The target is a bacterial DUF5615 domain-containing protein. Its site spans helical surfaces, a short strand and neighbouring loops, and the binder is an antibody Fv.

Target sequence: MKFLLDAQLPKKLSLFLNYKGHDSIHTLDLPNKNKSKDSELNSLSIKEQRVLVSKDMDFVESILVSSKPYKLLYINTGNINNSQLEELFVNNLENIIVFFKDNRFVELTSENIILHG

Starting binder: VH: QVQLQQSGPRLVRPSQTLSLTCAISGDSVSSSSGVWSWIRQSPSRGLEWLGRTYYRTVWLNDYAVSVKSRITVNPDTSRNQFTLQLNSVTPEDTALYYCARALQVGDMVLLGVLAYWGQGTLVTVSS VL: QSALTQPASVSGSPGQSITISCTGTSSQDRYNVGVNWYQQHPDKAPKVLLYEDSKRASGVSSRFSGSKSGNTASLTISGLQAEDQADYHCSSVDDYIRIVFGGGTKLTVL

Predicted complex (target, then binder):
């Protein structure tokens, strides 16, 4: 599966996705790095069919209103550190991949996975 | 079948830059399944992974901590090869240098597993 | 990230089984990374035998098997043959998916 991680997420997570055989890039690897615009990330997600992974509520609004990005994994975990987030993502990755077969918008919370369709 | 052919000088003087080339046949350096590494081996340090380059929409690089300040690994798509540059060498950089490609199993690319290796180039760093 | 510790040498007679250990200094990280094994004959590049603890690479004999318990991985060679005389390296990755190698084990077949 192909991923695009937003700049607020740990780069280690993108490395892990590649280690597990997925195709992942992180926004900090792009030419504009953390100054990449939301429209640029949405366009790249659509063009390359990458699931955008983000904590940013603006992408939730965008997928609901404008059907961009291609697919969204929304990270809504509250106040947890990067190590806790990485563990949560790793433990749920296989289920998340399955859910994206029938959904465009999936949400990961500290307690559960929410399917938005 | 993927094959890796190394070239470059075998003697480098201290403080100079060590430069090696790995030519690829049977694959493209920019293939999304290709992960291209340099490794060295010496009696005192054993096998040491130095770094890698691979393409995911953009070129990505990862480097070993021990050489991070001195190393560059670059792809060359026009000649279908990748290079090692190690700056400011000392005699402790004397080693047998290998290039390698990561193992692919089906559509999975295993970044941590080196399946195809070049023939090796013994580089001596001395006056 | 832990150094990988291997015995410097092991020996066995033809037909016997031998085991080479590879020990990290800490438990597996949250990424559950695997251990890989390479065989290296003199003047040759390493050849991958096993990956992800126990999976055999293509063309590798079933005489080579692997396991992992806690932070110790093991390579077992059954039915030892003269051509098994070589150096054996274990390998894994650190938290930033950088490759690390053990110090290597010289296997002598007596």
């Amino acid at each position: 599966m192909k991923f695009l991680l937003d700049a607020q997420l740990p780069k280690k997570l993108s490395l892990f996705l590649n280690y597990k055989g997925h195709d992942s890039i992180h926004t900090l690897d792009l030419p504009n790095k953390n100054k990449s615009k939301d429209s640029e990330l949405n366009s790249l997600s659509i063009k390359e069919q990458r699931v955008l992974v983000s904590k940013d509520m603006d992408f939730v609004e965008s997928i609901l209103v404008s059907s961009k990005p291609y697919k969204l994994l929304y990270i809504n975990t509250g106040n947890i550190n990067n190590s806790q987030l990485e563990e949560l993502f790793v433990n749920n990755l296989e289920n998340i991949i399955v859910f994206f077969k029938d959904n465009r918008f999936v949400e990961l919370t500290s307690e559960n996975i929410i399917l938005h369709g | 079948q993927v094959q890796l052919q190394q070239s470059g000088p075998r003697l480098v003087r201290p403080s100079q830059t060590l430069s090696l080339t790995c030519a690829i046949s049977g694959d493209s350096v920019s293939s999304s399944s290709g992960v291209w590494s340099w490794i060295r081996q010496s009696p005192s340090r054993g096998l040491e992974w130095l770094g890698r380059t691979y393409y995911r929409t953009v070129w990505l690089n990862d480097y070993a901590v021990s050489v991070k300040s001195r190393i560059t690994v670059n792809p060359d798509t026009s000649r279908n090869q990748f290079t090692l540059q190690l700056n400011s060498v000392t005699p402790e950089d004397t080693a047998l240098y290998y290039c390698a490609r990561a193992l692919q199993v089906g559509d999975m690319v295993l970044l941590g597993v080196l399946a195809y290796w070049g023939q090796g180039t013994l580089v001596t760093v001395s006056s | 990230q832990s150094a990988l510790t291997q015995p410097a040498s092991v020996s066995g007679s033809p037909g016997q089984s031998i085991t080479i250990s590879c020990t990290g200094t800490s438990s597996q990280d949250r990424y559950n990374v695997g251990v890989n094994w390479y065989q290296q004959h003199p003047d040759k590049a390493p050849k991958v035998l096993l990956y992800e603890d126990s999976k055999r690479a293509s063309g590798v004999s079933s005489r080579f098997s692997g396991s992992k318990s806690g932070n110790t991985a093991s390579l077992t060679i059954s039915g030892l043959q003269a051509e098994d005389q070589a150096d054996y390296h274990c390998s894994s990755v650190d938290d930033y998916i950088r490759i690390v190698f053990g110090g290597g084990t010289k296997l002598t077949v007596l």

All structures and outcomes here come from computation, with no laboratory measurement behind them. Residues are numbered sequentially along each chain, not by an antibody convention.

At the outset, the light chain and heavy-chain CDR-H3 meet the target's helices around Tyr19 and Glu86, while CDR-H2 lies by target Asp23, Asp29 and Glu48. Each round edits the current lead, and only improvements are carried forward.

In round one, the variant with leucine in place of light-chain Tyr96 is predicted to bind about as tightly as the starting design. Either side chain rests against target Lys12 from CDR-L3, suggesting that this contact needs neither ring nor hydroxyl. Tyrosine stays.

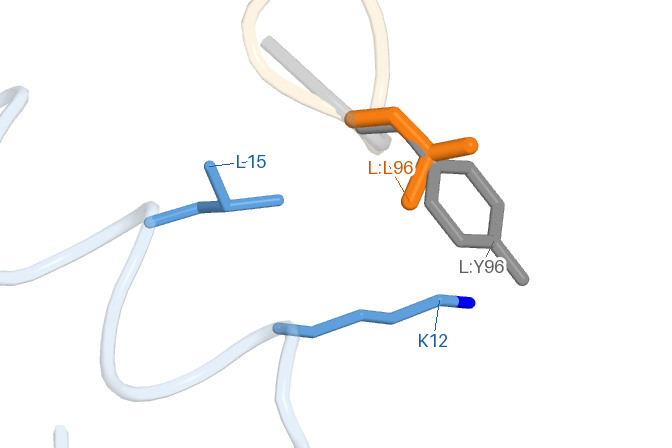
Leucine (orange) in place of light-chain Tyr96 (gray), with target Lys12 and Leu15 in blue. Each close-up shows one of several predicted models, with close polar atoms joined by dashes; the text follows the consensus of the predictions, so the two can differ.

Round two puts asparagine in place of heavy-chain Gly112, and the computed effect on binding is unfavorable. This CDR-H3 position still only grazes target Tyr19, while light-chain Gly34 loses its backbone hydrogen bond to that tyrosine. The added amide may disturb its surroundings without supplying useful packing.

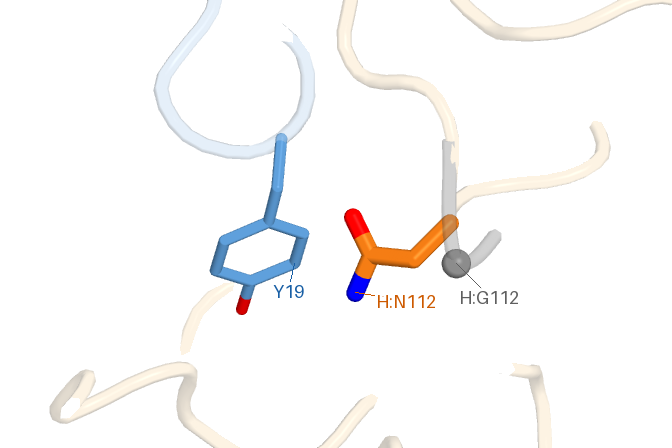
Asparagine in place of heavy-chain Gly112, with target Tyr19.

In round three, serine in place of heavy-chain Gly112 ranks above the current lead for predicted binding. Serine packs against target Tyr19, which glycine scarcely reaches. A small side chain seems to fit this space better than asparagine does, and Ser112 is carried forward.

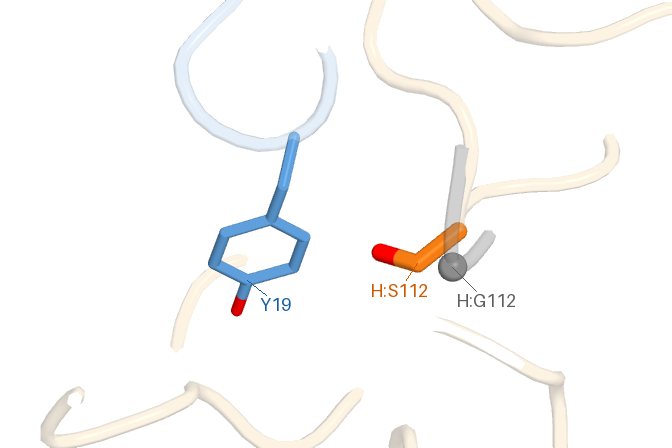
Serine in place of heavy-chain Gly112, with target Tyr19.

Round four combines isoleucine in place of heavy-chain Ser112 with serine in place of light-chain Tyr31, and the pair seems to diminish modelled affinity. Isoleucine keeps the contact with target Tyr19. In CDR-L1, however, serine gives up tyrosine's packing against target Lys12, Phe16, Glu86 and Val90 and its hydrogen bond to Glu86. Light-chain Arg30 and Val93 also lose packing contacts. Either edit could be responsible, and neither is kept.

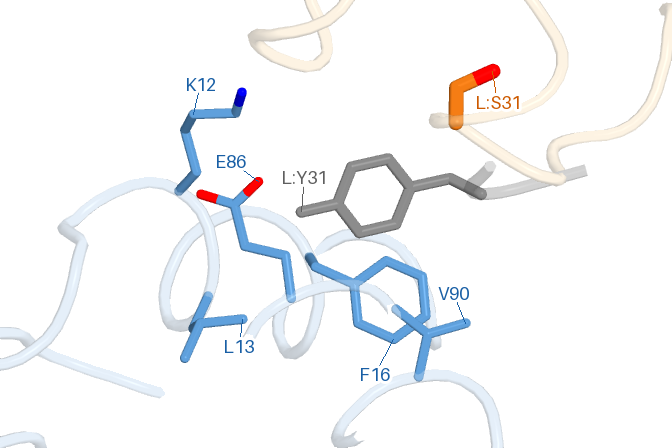
Serine in place of light-chain Tyr31, with target Lys12, Phe16, Glu86 and Val90.

In round five, threonine in place of heavy-chain Asp107 together with serine in place of light-chain Arg30 is predicted to be detrimental. Position 107 only brushes target Gly21 before and after. In CDR-L1, arginine's packing against target Glu87 gives way to a faint contact with Val90. Losing a long, positive side chain beside glutamates may matter, but the edits are not separated.

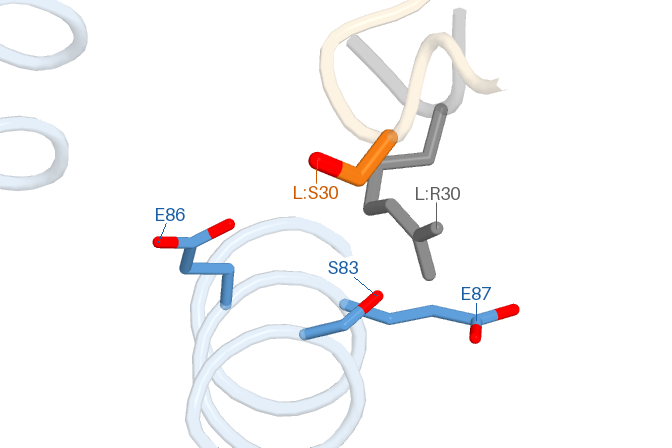
Serine in place of light-chain Arg30, with target Ser83, Glu86 and Glu87.

Round six's variant, with phenylalanine in place of light-chain Arg30, is expected to bind far less tightly than the current lead. Arginine lies against target Glu87, but the variant cannot be placed reliably on the target, so its contacts are unknown. A rigid, nonpolar ring plausibly suits this acidic patch poorly.

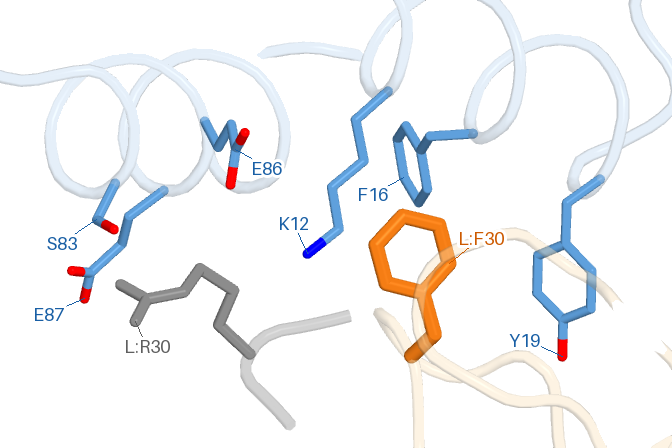
Phenylalanine in place of light-chain Arg30, laid onto the earlier design's pose, with target Lys12, Ser83, Glu86 and Glu87.

Round seven brings tyrosine in place of light-chain Val33 and histidine in place of light-chain Gly34, with a favorable effect on computed binding. These CDR-L1 positions keep their roles, 33 packing against target Tyr19 and 34 hydrogen-bonding to it through the backbone. Light-chain Arg30 and Tyr31 lose their packing against target Glu87 and Phe16, respectively. The contacts do not explain the gain, and both edits enter the lead together.

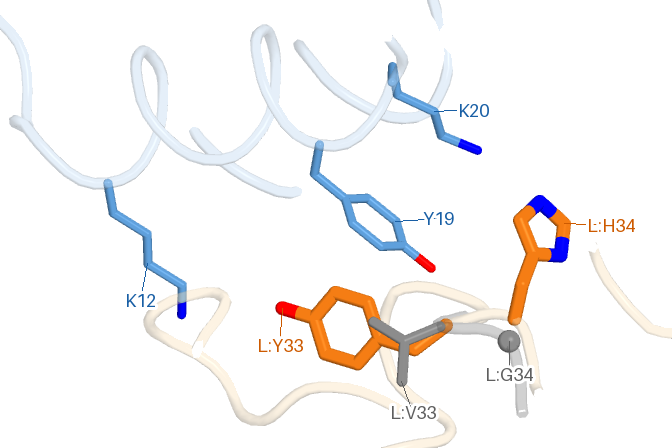
Tyrosine in place of light-chain Val33 and histidine in place of light-chain Gly34, with target Lys12, Tyr19 and Lys20.

In round eight, tyrosine in place of heavy-chain Leu60 ranks about level with the current lead for predicted binding. This CDR-H2 tyrosine retains leucine's contact with target Asp29, reaches Ile25, and hydrogen-bonds to Asp29 and the His26 backbone. Contacts also appear elsewhere, including a salt bridge from light-chain Arg30 to target Glu86. The new polar bonds may merely repay the cost of displacing water. Leucine stays.

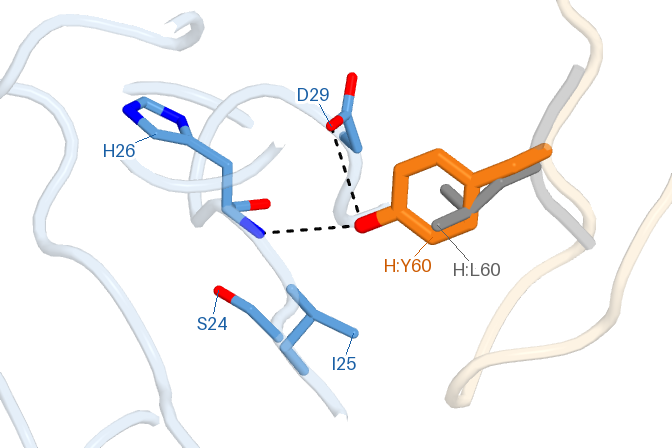
Tyrosine in place of heavy-chain Leu60, with target Ile25, His26 and Asp29.

In round nine, tryptophan in place of heavy-chain Asp107 seems to diminish modelled affinity sharply. Both residues make only glancing contact with target Gly21, so the contacts leave the loss unexplained. An effect on the shape of CDR-H3 is one possibility.

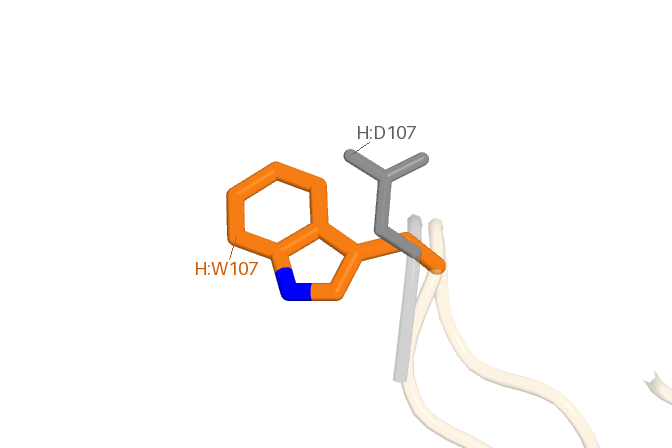
Tryptophan in place of heavy-chain Asp107, with no target residue near enough to be drawn.

For predicted binding, round ten's isoleucine in place of light-chain Tyr31 is neutral. In this lead, tyrosine packs only against target Val90, and isoleucine does the same. Another sizeable hydrophobic side chain can apparently fill that role, though tyrosine remains.

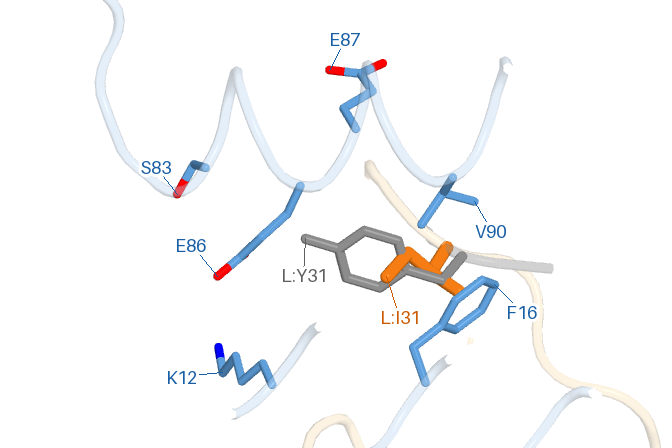
Isoleucine in place of light-chain Tyr31, with target Phe16, Glu86 and Val90.

In round eleven, the variant with threonine in place of heavy-chain Leu111 is computed to bind about as tightly as the current lead. From CDR-H3, leucine touches target Asn18 and Tyr19, whereas the smaller threonine reaches only Asn18. This particular contact with Tyr19 appears dispensable, and the lead is unchanged.

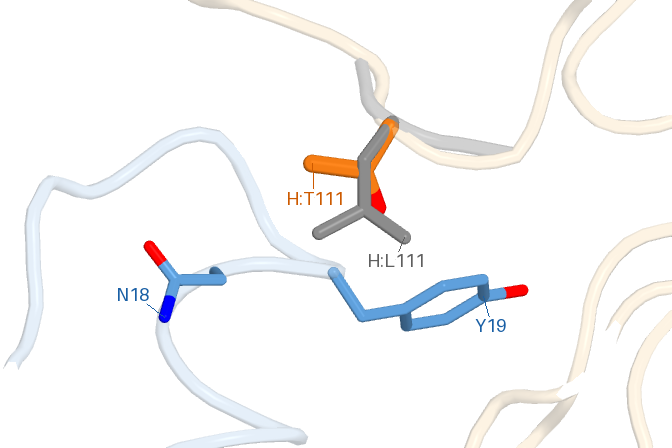
Threonine in place of heavy-chain Leu111, with target Asn18 and Tyr19.

Round twelve pairs glycine in place of heavy-chain Arg56 with phenylalanine in place of light-chain Tyr96, and the predicted effect is strongly unfavorable. In the lead, Arg56 of CDR-H2 lies against target Asp23 and Ile25 and forms a salt bridge with Asp23, while Tyr96 just skims target Leu15. The variant yields no trustworthy bound structure. Loss of the arginine is the likelier cause, although neither edit is tested alone.

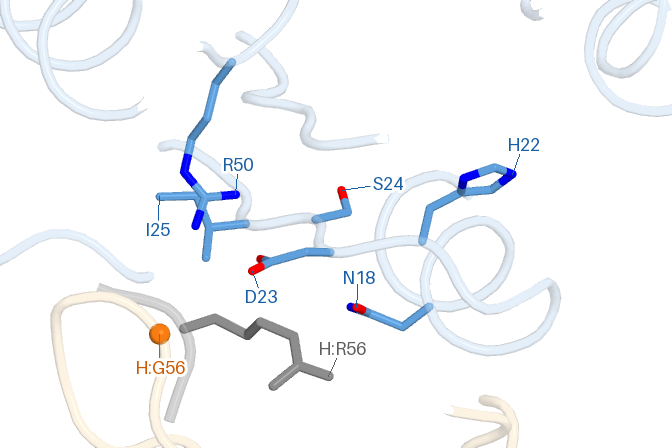
Glycine in place of heavy-chain Arg56, laid onto the earlier design's pose, with target Asn18, Asp23 and Ile25.

In round thirteen, phenylalanine in place of light-chain Ile97 ranks higher than the current lead for computed binding. This CDR-L3 residue keeps its contacts with target Leu15 and Tyr19 and now extends to Lys12 and Phe16. The broad ring probably covers this largely nonpolar helix face more fully. Light-chain Tyr33 loses its packing against Tyr19, while light-chain Arg30 gains a hydrogen bond to target Ser83 and approaches the similarly charged Lys12. Phe97 is carried forward.

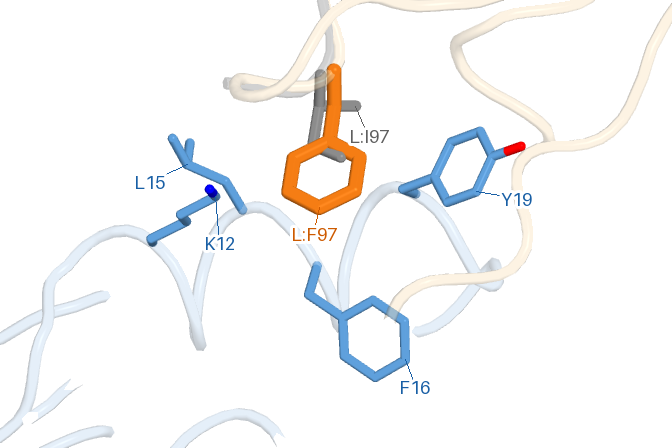
Phenylalanine in place of light-chain Ile97, with target Lys12, Leu15, Phe16 and Tyr19.

In round fourteen, isoleucine in place of heavy-chain Ser112, now on its own, seems to lower predicted affinity. Both residues pack against target Tyr19, and heavy-chain Leu111 even regains contact with it. No lost contact accounts for the result, but alongside the asparagine variant it suggests limited room for anything larger than serine.

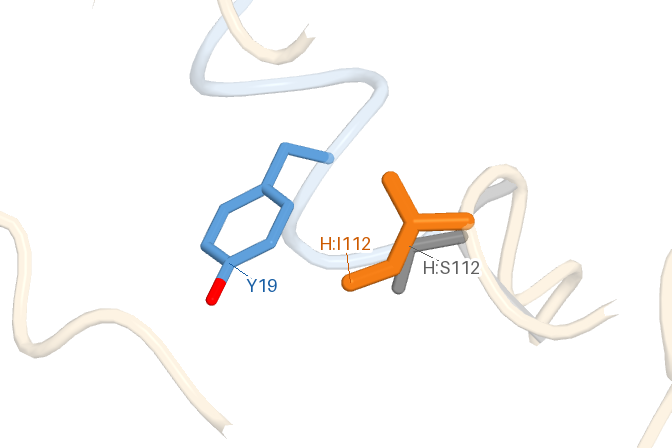
Isoleucine in place of heavy-chain Ser112, with target Tyr19.

Round fifteen's combination, tyrosine in place of heavy-chain Val58 and valine in place of light-chain Tyr31, is detrimental to modelled binding. In CDR-H2, position 58 shifts from target Asp29 to Leu30 and Pro31, and neighbouring heavy-chain Thr57 loses contact with target Ile25 and Leu44. Tyr31, which in this lead again spans target Lys12, Phe16, Glu86 and Val90 and hydrogen-bonds to Glu86, gives way to a valine touching only Phe16. Either disturbance could explain the decline.

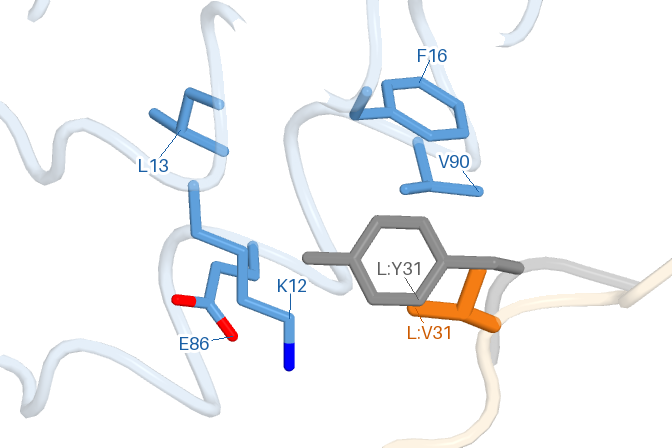
Valine in place of light-chain Tyr31, with target Lys12, Phe16, Glu86 and Val90.

In round sixteen, the variant with glycine in place of heavy-chain Met108 and aspartate in place of light-chain Gln28 is predicted to bind about as tightly as the current lead. In CDR-H3, methionine's packing against target Gly21 dwindles to a light touch. In CDR-L1, aspartate grazes target Lys12, where glutamine has no stable contact, and light-chain Arg30 gains a hydrogen bond to the backbone of target Ser83. These changes may be minor or may cancel, and neither edit is kept.

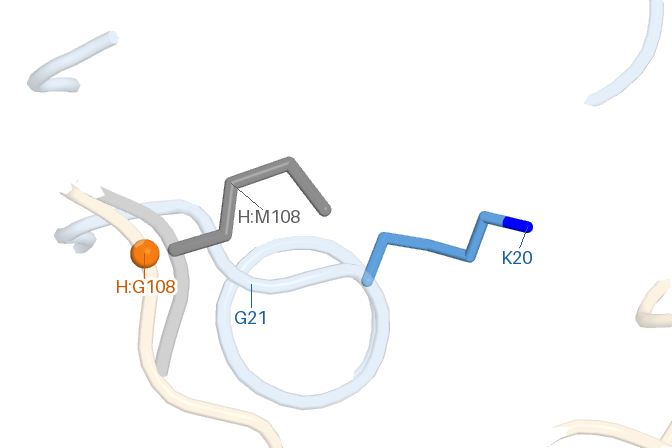
Glycine in place of heavy-chain Met108, with target Lys20 and Gly21.

The best design overall is the lead from round thirteen, which ranks far above the start for predicted binding and has a confidently modelled interface. It carries heavy-chain Ser112 and light-chain Tyr33, His34 and Phe97.

Final binder: VH: QVQLQQSGPRLVRPSQTLSLTCAISGDSVSSSSGVWSWIRQSPSRGLEWLGRTYYRTVWLNDYAVSVKSRITVNPDTSRNQFTLQLNSVTPEDTALYYCARALQVGDMVLLSVLAYWGQGTLVTVSS VL: QSALTQPASVSGSPGQSITISCTGTSSQDRYNYHVNWYQQHPDKAPKVLLYEDSKRASGVSSRFSGSKSGNTASLTISGLQAEDQADYHCSSVDDYFRIVFGGGTKLTVL

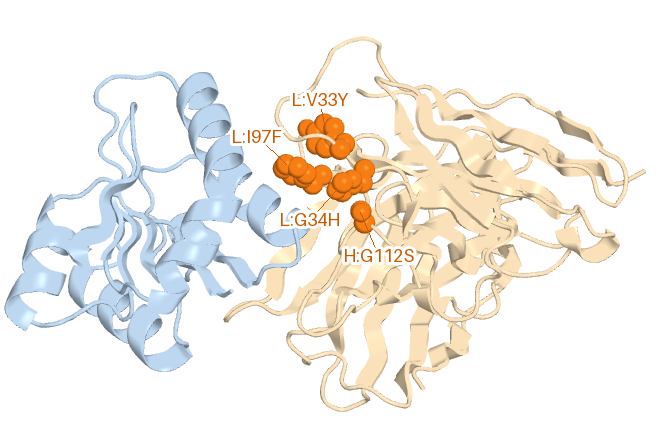
The whole final complex, with the target pale blue, the binder pale orange and the side chains that differ from the start as orange spheres.

The predictions favor a binder that surrounds target Tyr19 and covers its helix: an aromatic ring at light-chain 97, a small serine at heavy-chain 112, and the light-chain pair Tyr33 and His34, with the backbone hydrogen bond from position 34 intact. On the flanks, they favor arginine facing acidic residues, at light-chain 30 by target Glu86 and Glu87 and probably at heavy-chain 56 by target Asp23. Light-chain 31 appears to want a substantial side chain, tyrosine or in one setting isoleucine, although smaller residues are tested only alongside other edits.

The predictions argue against asparagine or isoleucine at heavy-chain 112, phenylalanine at light-chain 30, and tryptophan at heavy-chain 107, even though that position hardly meets the target. Heavy-chain 60 and 111 and light-chain 96 tolerate the single edits tried, and extra contacts alone do not ensure tighter predicted binding.